The starting design was a nanobody against a nuclear transport factor 2 family protein from Chitinophagaceae.

Target: MKERAAIVQYYIEGYNEMNLEKMTAYMDPSIEFKNVSNGVVDMQLEGLAAFAEQAEQAMKLFASRKQEIIATRHVDGAVEVDINYHAVLAADLPDGLKKGQELSLDGTSIFTFDKHNKIRSITDIS

Starting nanobody: QVQLQESGGGLVQPGGSLRLSCAASGSDLSFFVMGWYRQAPGKQREPVAISSADGSTNYAEPVKGRFTISRDNAQNKVYLQMNSLKPEDTAVYYCWLKLPYFNIESWGQGTQVTVSS

The two are predicted to dock like this:
């Protein structure tokens, strides 16, 4: 319970530092990642290699990024966190988005674990 | 201003093929989810084919095995190869991009595909 919440905190610290090693330190090699936005799955990755590759691409998109944990819940061994997300773009993007523009959202991340306390899946919902 | 431009639509006979192309100016699209939606007369816009940044793909059931989505990140293009076309594929096809997490979407103007004798 506390151990799993500490693992989630460590992952989020790695995320904010753009540190792939910290993000993946406690991941099961067959980790599943899913992002759900407005009820639609818009990203789904299977395995540590796929996760790491996508994470590296995402790091290039932002000059800075930060997830801030607002609440933590323990549900049947899973850890759910409510987060505020803020980021600054590193480059111009479609739809008139500009380098240096700030983006923010509120969301929930759900972490499940294997029996060895490795992260088995992450589902980001916003 | 970054814009999406579709091309490759037209009139084709049943059993024929078309290749749709969508170009985006000015941006590295490697992180984006890219895809094609379609809208037939009197119906809601529906997803057809979606390509995640990691190269994985998802297809609507009616087009599986007939349509292939591909992307060329170096040219900022996404393609839809449509084979074995049927009259029910007649629709306006829209290029679509989405930045994951931020619910930021961009749509092309659409290109008409008509499958008819």
């Amino acid at each position: 319970m506390k151990e799993r919440a500490a693992i989630v905190q460590y992952y989020i610290e790695g995320y904010n530092e753009m540190n792939l090693e910290k993000m993946t330190a406690y991941m099961d090699p067959s980790i599943e990642f899913k992002n759900v936005s407005n009820g639609v799955v818009d990203m789904q990755l299977e395995g540590l290699a796929a996760f790491a590759e996508q994470a590296e691409q995402a790091m290039k998109l932002f000059a800075s990024r930060k997830q801030e944990i607002i609440a933590t819940r323990h549900v049947d061994g899973a850890v759910e966190v409510d987060i505020n997300y803020h980021a600054v773009l590193a480059a111009d993007l479609p739809d008139g988005l500009k380098k240096g523009q700030e983006l923010s959202l509120d969301g929930t991340s759900i972490f499940t674990f294997d029996k060895h306390n490795k992260i088995r899946s992450i589902t980001d919902i916003s | 201003q970054v814009q999406l431009q579709e091309s490759g639509g037209g009139l084709v006979q049943p059993g024929g093929s078309l290749r749709l192309s969508c170009a985006a100016s000015g941006s590295d699209l490697s992180f984006f989810v890219m895809g094609w939606y379609r809208q037939a007369p009197g119906k809601q816009r529906e997803p057809v084919a979606i390509s995640s940044a990691d190269g994985s793909t998802n297809y609507a059931e009616p087009v599986k095995g007939r349509f292939t989505i591909s992307r060329d990140n170096a040219q900022n293009k996404v393609y839809l190869q449509m084979n074995s076309l049927k009259p029910e594929d007649t629709a306006v096809y829209y290029c679509w991009l989405k930045l994951p997490y931020f619910n930021i979407e961009s749509w092309g103007q659409g290109t008409q595909v008509t499958v008819s004798s």

Numbering runs sequentially along each chain, without an antibody scheme. The nanobody's CDR1 lay against the target's helix around Gln57 and loop around Pro94, CDR2 touched target Leu45, and CDR3 reached across strands carrying target Asp42, Tyr85 and Leu103. All structures were computed, and each effect on binding was a model's judgment of the interface, not a measurement. Edits were always to the nanobody and were compared with the best design so far, called the template.

## Variant 1

Tyr101Glu and Ile104Leu altered CDR3. Tyr101 had touched target Phe33, Asn35 and Asp124 and made a backbone hydrogen bond to Ser126, while Ile104 met target Leu97 and Leu103. Predicted binding was unchanged, and neither edit was kept. The variant could not be placed reliably, so this said little about either position.

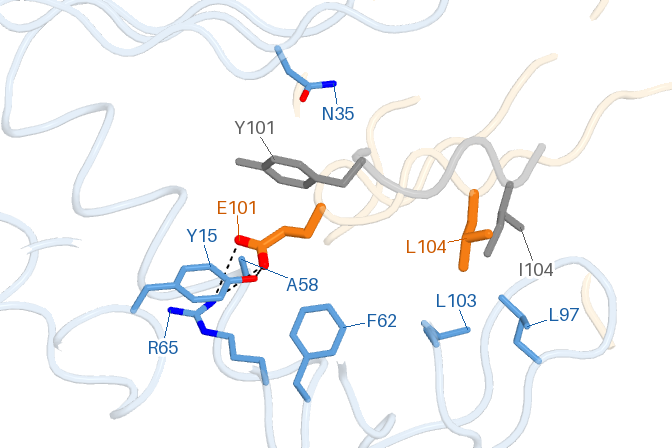
Tyr101Glu and Ile104Leu near target Asn35, Phe62, Leu97 and Leu103, with old side chains gray, new ones orange and target residues blue. These views use one predicted model apiece and draw its polar contacts as dashes; the discussion ignores those that don't recur across predictions.

## Variant 2

Pro100Met and Tyr101Ile replaced the CDR3 proline beside target Met43 and the tyrosine beside target Asn35. The result was a large predicted gain, and this became the template. The nanobody settled differently, with Met100 against target Ala58 and Leu61, and Ile101 against target Phe62 and Tyr85. Better filling of this hydrophobic surface probably helped, though neither edit was tested alone.

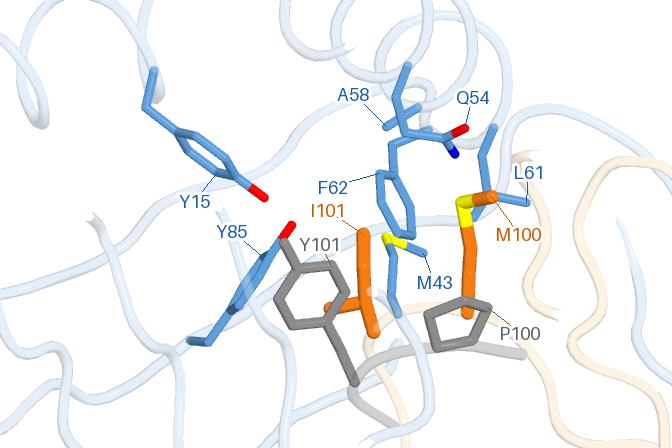
Pro100Met and Tyr101Ile among target Met43, Ala58, Leu61, Phe62 and Tyr85.

## Variant 3

Asp28Glu lengthened a CDR1 residue that grazed target Pro94. It was predicted to be harmful and was dropped. Glu28 only brushed target Gln57, Lys60 and Leu93, while the nanobody's Phe31 and Met100 each lost a hydrophobic contact, which may explain the cost.

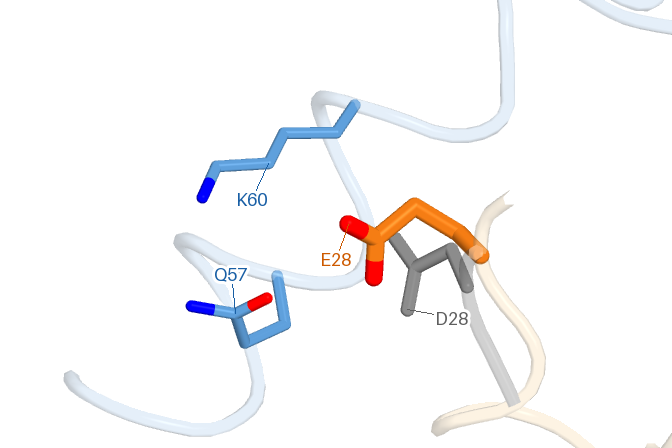
Asp28Glu near target Gln57 and Lys60, with the old binder laid onto the new pose.

## Variant 4

Phe32Leu removed a CDR1 ring that rested on target Pro94. Predicted binding was greatly reduced, so Phe32 stayed. No dependable placement emerged. Aromatic rings stack well on proline, and this one may also have supported its own loop.

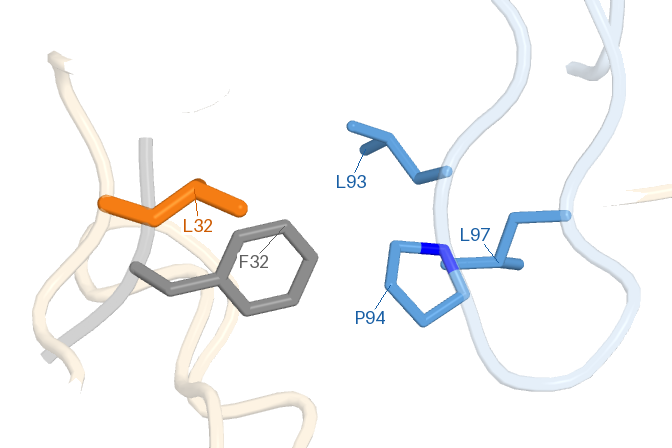
Phe32Leu beside target Leu93, Pro94 and Leu97.

## Variant 5

Phe31Ile changed the neighboring ring, which lay across target Gln57, Lys60, Leu61 and Leu93. The edit was predicted to destabilize the complex severely and was discarded. The arrangement was uncertain, but a shorter, branched side chain plausibly could not cover the same surface.

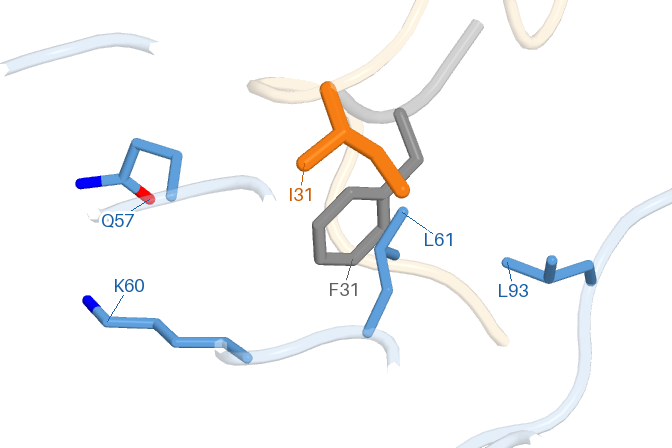
Phe31Ile facing target Gln57, Lys60, Leu61 and Leu93.

## Variant 6

Ala53Val enlarged a CDR2 residue with no consistent target contact. It was predicted to be helpful and joined the template. Val53 formed a backbone-to-backbone hydrogen bond with target Asp42. Valine favors an extended backbone, which may have readied the loop to pair with that strand.

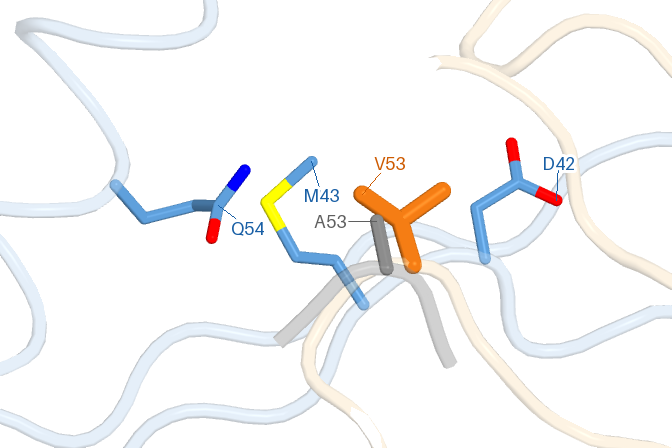
Ala53Val near target Asp42, Met43 and Gln54.

## Variant 7

Leu99Asp put a charge in CDR3 where leucine had touched target Leu61. A large predicted loss followed, and Leu99 was retained. The model found no convincing arrangement, perhaps because a carboxylate is costly to bury among nonpolar side chains.

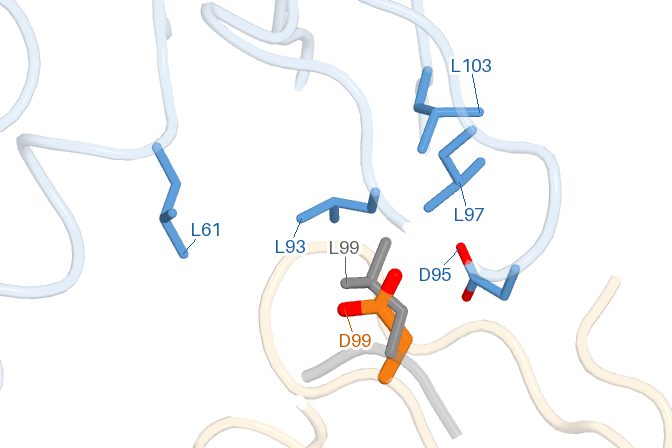
Leu99Asp near target Leu61, Leu93, Asp95 and Leu97.

## Variant 8

Asp28Tyr and Asn103Phe introduced two rings. Asp28 had skimmed target Leu93 and Pro94, and CDR3's Asn103 had met target Asn38. Predicted binding was reduced, leaving the template as it was. Tyr28 reached target Ala91 and Leu93, and Phe103 touched target Ser37, Asn38 and Ser126. The added contacts did not explain the loss, although that polar patch may suit phenylalanine poorly.

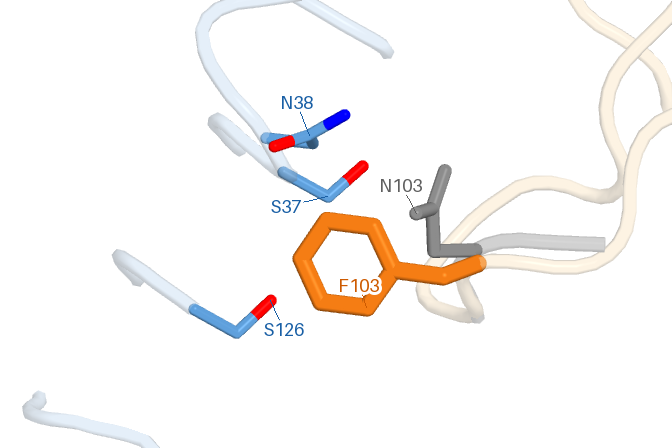
Asn103Phe beside target Ser37, Asn38 and Ser126.

## Variant 9

Phe31Arg removed the ring against target Lys60 and Leu61, and Ile50Met changed a CDR2 residue in faint contact with target Val40. The pair was predicted to be very harmful and was rejected. Its placement was unreliable. Losing the ring was a likely cause, as with Phe31Ile, but Met50 could have contributed.

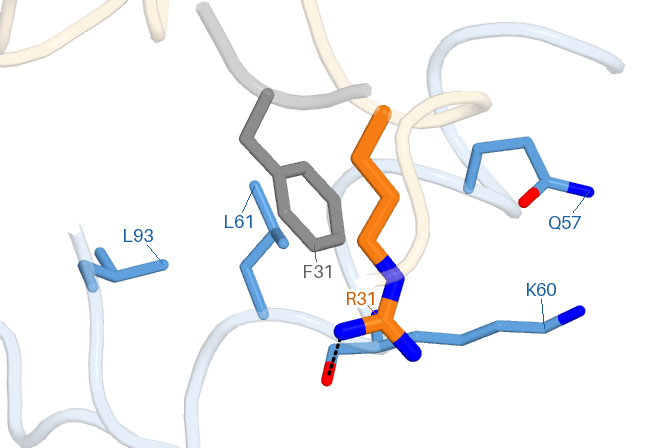
Phe31Arg facing target Gln57, Lys60, Leu61 and Leu93.

## Variant 10

Ser27Tyr changed a CDR1 serine that grazed target Pro94, and Ser52Thr a CDR2 serine hydrogen-bonded to the backbone of target Val41. Together they were predicted to stabilize the complex, and both were carried forward. Tyr27 lay on Pro94 and hydrogen-bonded to target Asp95, while Thr52 nestled against target Val41 and Asp42. Either the ring and its hydroxyl or threonine's extra methyl could have improved the fit.

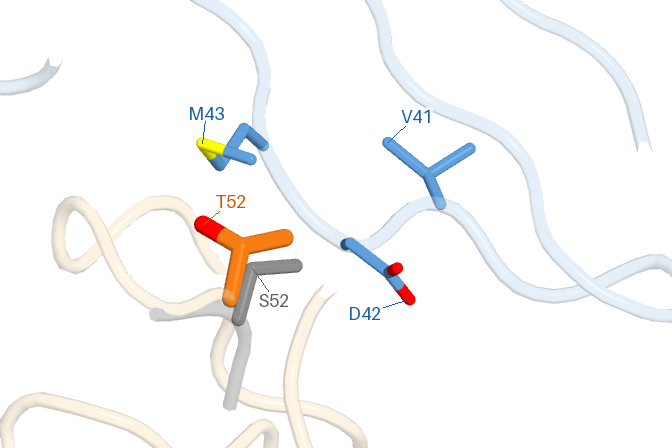
Ser52Thr alongside target Val41, Asp42 and Met43.

## Variant 11

Tyr27Ser took the ring away from target Pro94 and Asp95, while Val53Phe enlarged the residue at target Asp42 and Met43. This brought a large predicted loss and was set aside. Ser27 still touched Pro94 and Phe53 still touched Met43, but the hydrogen bonds to Asp95 and Asp42 disappeared. Both losses may have mattered.

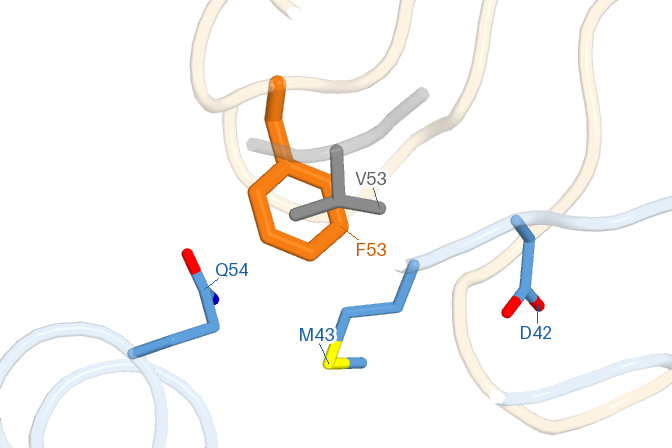
Val53Phe near target Asp42, Met43 and Gln54.

## Variant 12

Asp54Leu replaced a CDR2 residue that hydrogen-bonded to target Gln44's backbone and touched Leu45. Phe102Met replaced a CDR3 ring seated among target Phe62, Tyr85, Ala87 and residues 103 to 105. Predicted binding was sharply reduced, and neither was adopted. Leu54 met target Gln54 instead, Met102 missed Ala87, and the nanobody's Ile101 lost its backbone bonds to target Ser37 and Asp42. The pairing along the strands had apparently loosened.

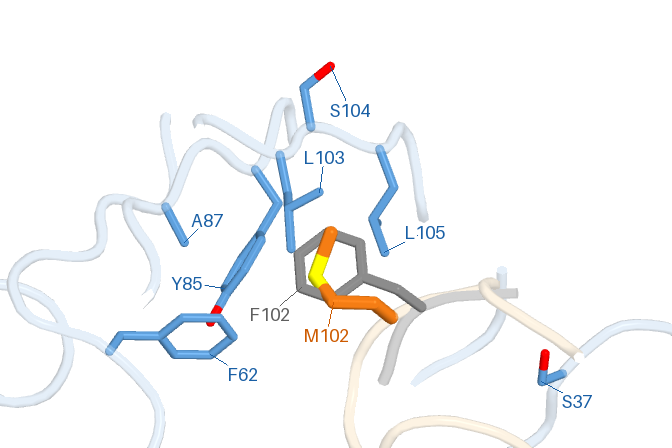
Phe102Met among target Phe62, Tyr85, Ala87, Leu103 and Leu105.

## Variant 13

Val53His changed only the valine at target Asp42 and Met43. It was predicted to be strongly destabilizing, so valine remained. His53 lay against target Gln57, and the backbone bonds from nanobody positions 53 and 54 to target Asp42 and Gln44 vanished. A ring was probably too bulky here, consistent with Val53Phe.

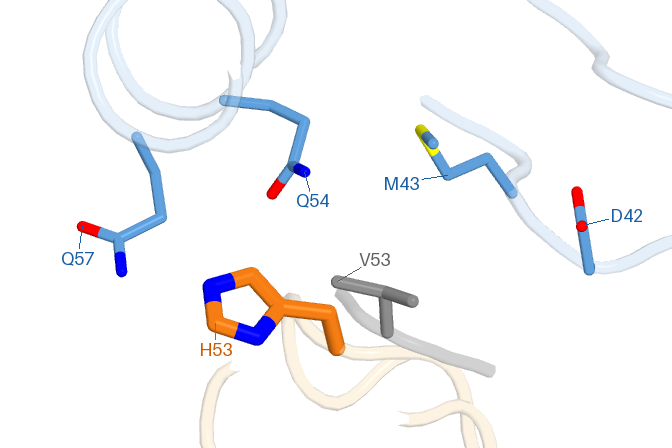
Val53His near target Asp42, Met43, Gln54 and Gln57.

## Variant 14

Asn103Gly and Ser106Met altered CDR3 residues that touched target Asn38 and hydrogen-bonded to target Asp95, respectively. The predicted loss was large, and the template stood. Gly103 made only glancing contacts. Met106 touched target Pro94 and Asp95, but Asp95 lost its bonds to both nanobody positions 27 and 106. An unpartnered carboxylate or a floppier loop could have been responsible.

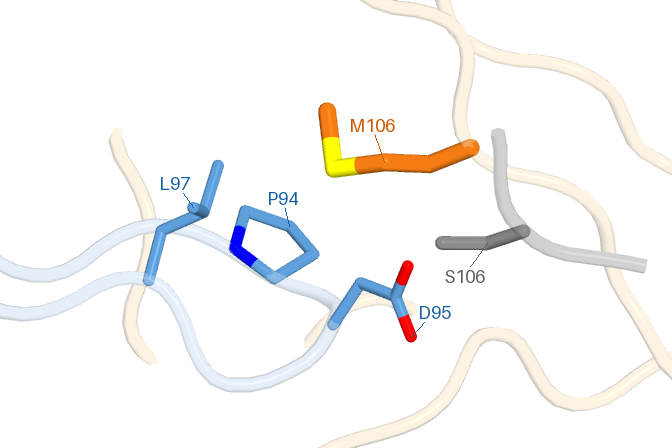
Ser106Met beside target Pro94, Asp95 and Leu97.

## Variant 15

Thr52Ser and Val53Phe changed the CDR2 pair lying along target Val41, Asp42 and Met43. They were predicted to be very harmful and were not kept. No trustworthy placement was found, though the result again fitted the idea that position 53 had little room for a ring.

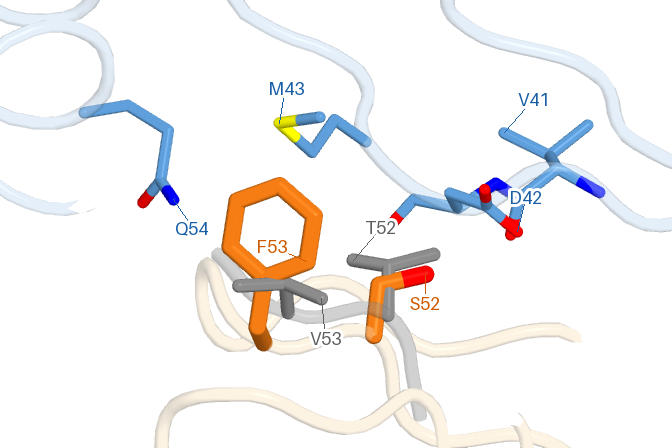
Thr52Ser and Val53Phe near target Val41, Asp42, Met43 and Gln54, with the variant laid onto the earlier design's pose.

## Variant 16

Thr52Ser and Ile101Tyr restored two starting residues. Thr52 had touched target Val41 and Asp42, while Ile101 touched target Phe62 and Tyr85 and made backbone bonds to Ser37 and Asp42. The pair was predicted to be harmless but offered no advantage, so the template stayed. Ser52 hydrogen-bonded to Val41's backbone, and Tyr101 kept the Asp42 bond while touching target Asn35, Met43 and Phe62. This suggested, without isolating them, that Met100 and Tyr27 mattered more in the earlier predicted gains.

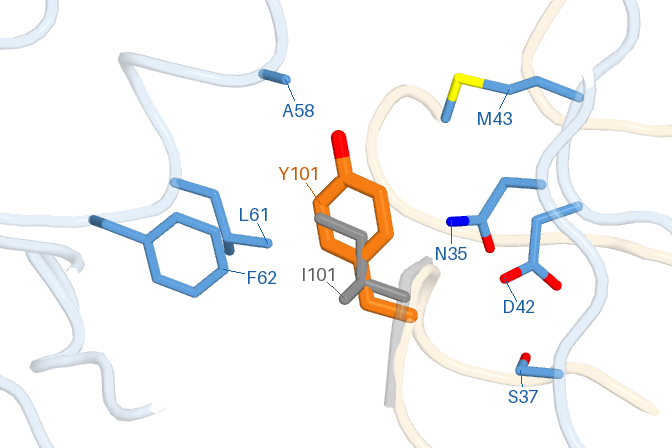
Ile101Tyr among target Asn35, Ser37, Asp42, Met43 and Phe62.

## Variant 17

Trp96Leu and Ile101Val shrank two CDR3 residues, one touching target Val40 and the other target Phe62 and Tyr85. Predicted binding was much reduced, and both edits were dropped. Leu96 had no lasting target contact, while Val101 kept its backbone bonds and Tyr85 but lost Phe62. Thinner hydrophobic packing at either site was a plausible cause.

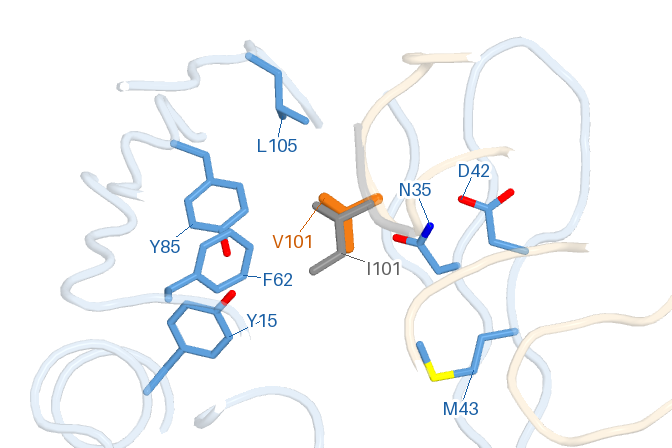
Ile101Val among target Asp42, Met43, Phe62 and Tyr85.

## Variant 18

Ser30Asp and Val33Leu changed CDR1 residues that hydrogen-bonded to target Gln57 and touched target Asp42, respectively. The outcome was a predicted loss, and the template was retained. Both interactions survived, but the nanobody's Thr52, Val53 and Trp96 lost contact with target Val41, Met43 and Val40. The larger leucine may have crowded that strand, though Asp30's part was unresolved.

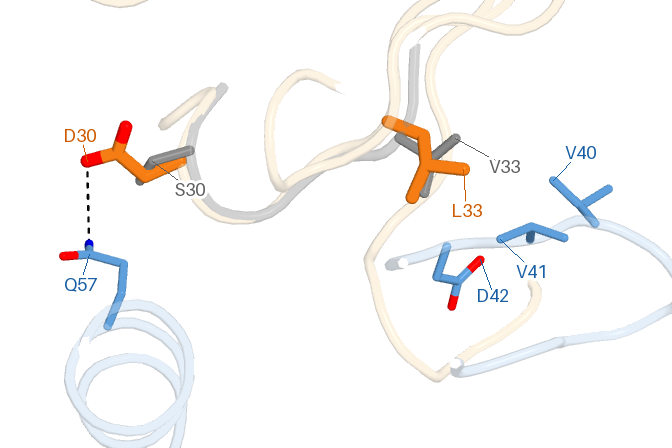
Ser30Asp and Val33Leu near target Val40, Val41, Asp42 and Gln57.

## The final design

The best design was variant 10, carrying Ser27Tyr, Ser52Thr, Ala53Val, Pro100Met and Tyr101Ile. Its predicted binding was greatly improved over the start, and its interface was modelled with confidence.

Final nanobody: QVQLQESGGGLVQPGGSLRLSCAASGYDLSFFVMGWYRQAPGKQREPVAISTVDGSTNYAEPVKGRFTISRDNAQNKVYLQMNSLKPEDTAVYYCWLKLMIFNIESWGQGTQVTVSS

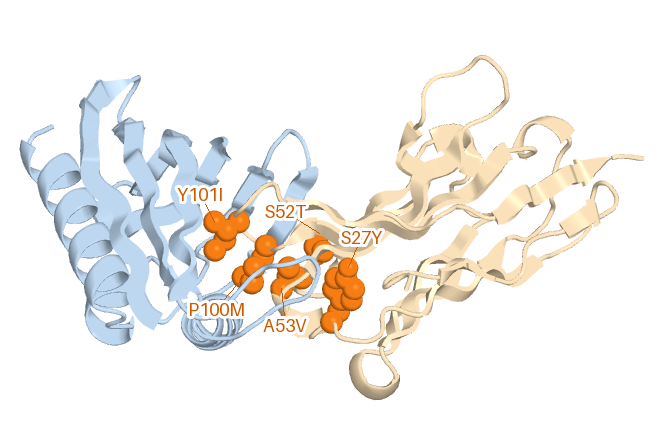
The whole final complex, with the target pale blue, the nanobody pale orange and side chains that differ from the start as orange spheres.

The predictions favored hydrophobic cover for the target's surface around Leu61, Phe62, Tyr85 and Leu103. The nanobody supplied it through the ring of Phe31, the aliphatic Leu99 and Met100, an isoleucine or tyrosine at 101, and Phe102 and Ile104. At the target's Pro94 and Asp95, the preferred designs had rings at nanobody positions 27 and 32 and hydroxyls at 27 and 106.

Along the target's strand from Val40 to Gln44, the predictions favored backbone pairing, with threonine or serine at nanobody position 52 and a compact valine at 53. The nanobody's Asp54 hydrogen bond, Trp96 contact and Lys98 salt bridge to target Asp42 accompanied that pairing.

The clearest things to avoid, by these predictions, were a ring at nanobody position 53, a negative charge at 99, replacing Phe31 or Phe32 with aliphatic residues, and lengthening Asp28.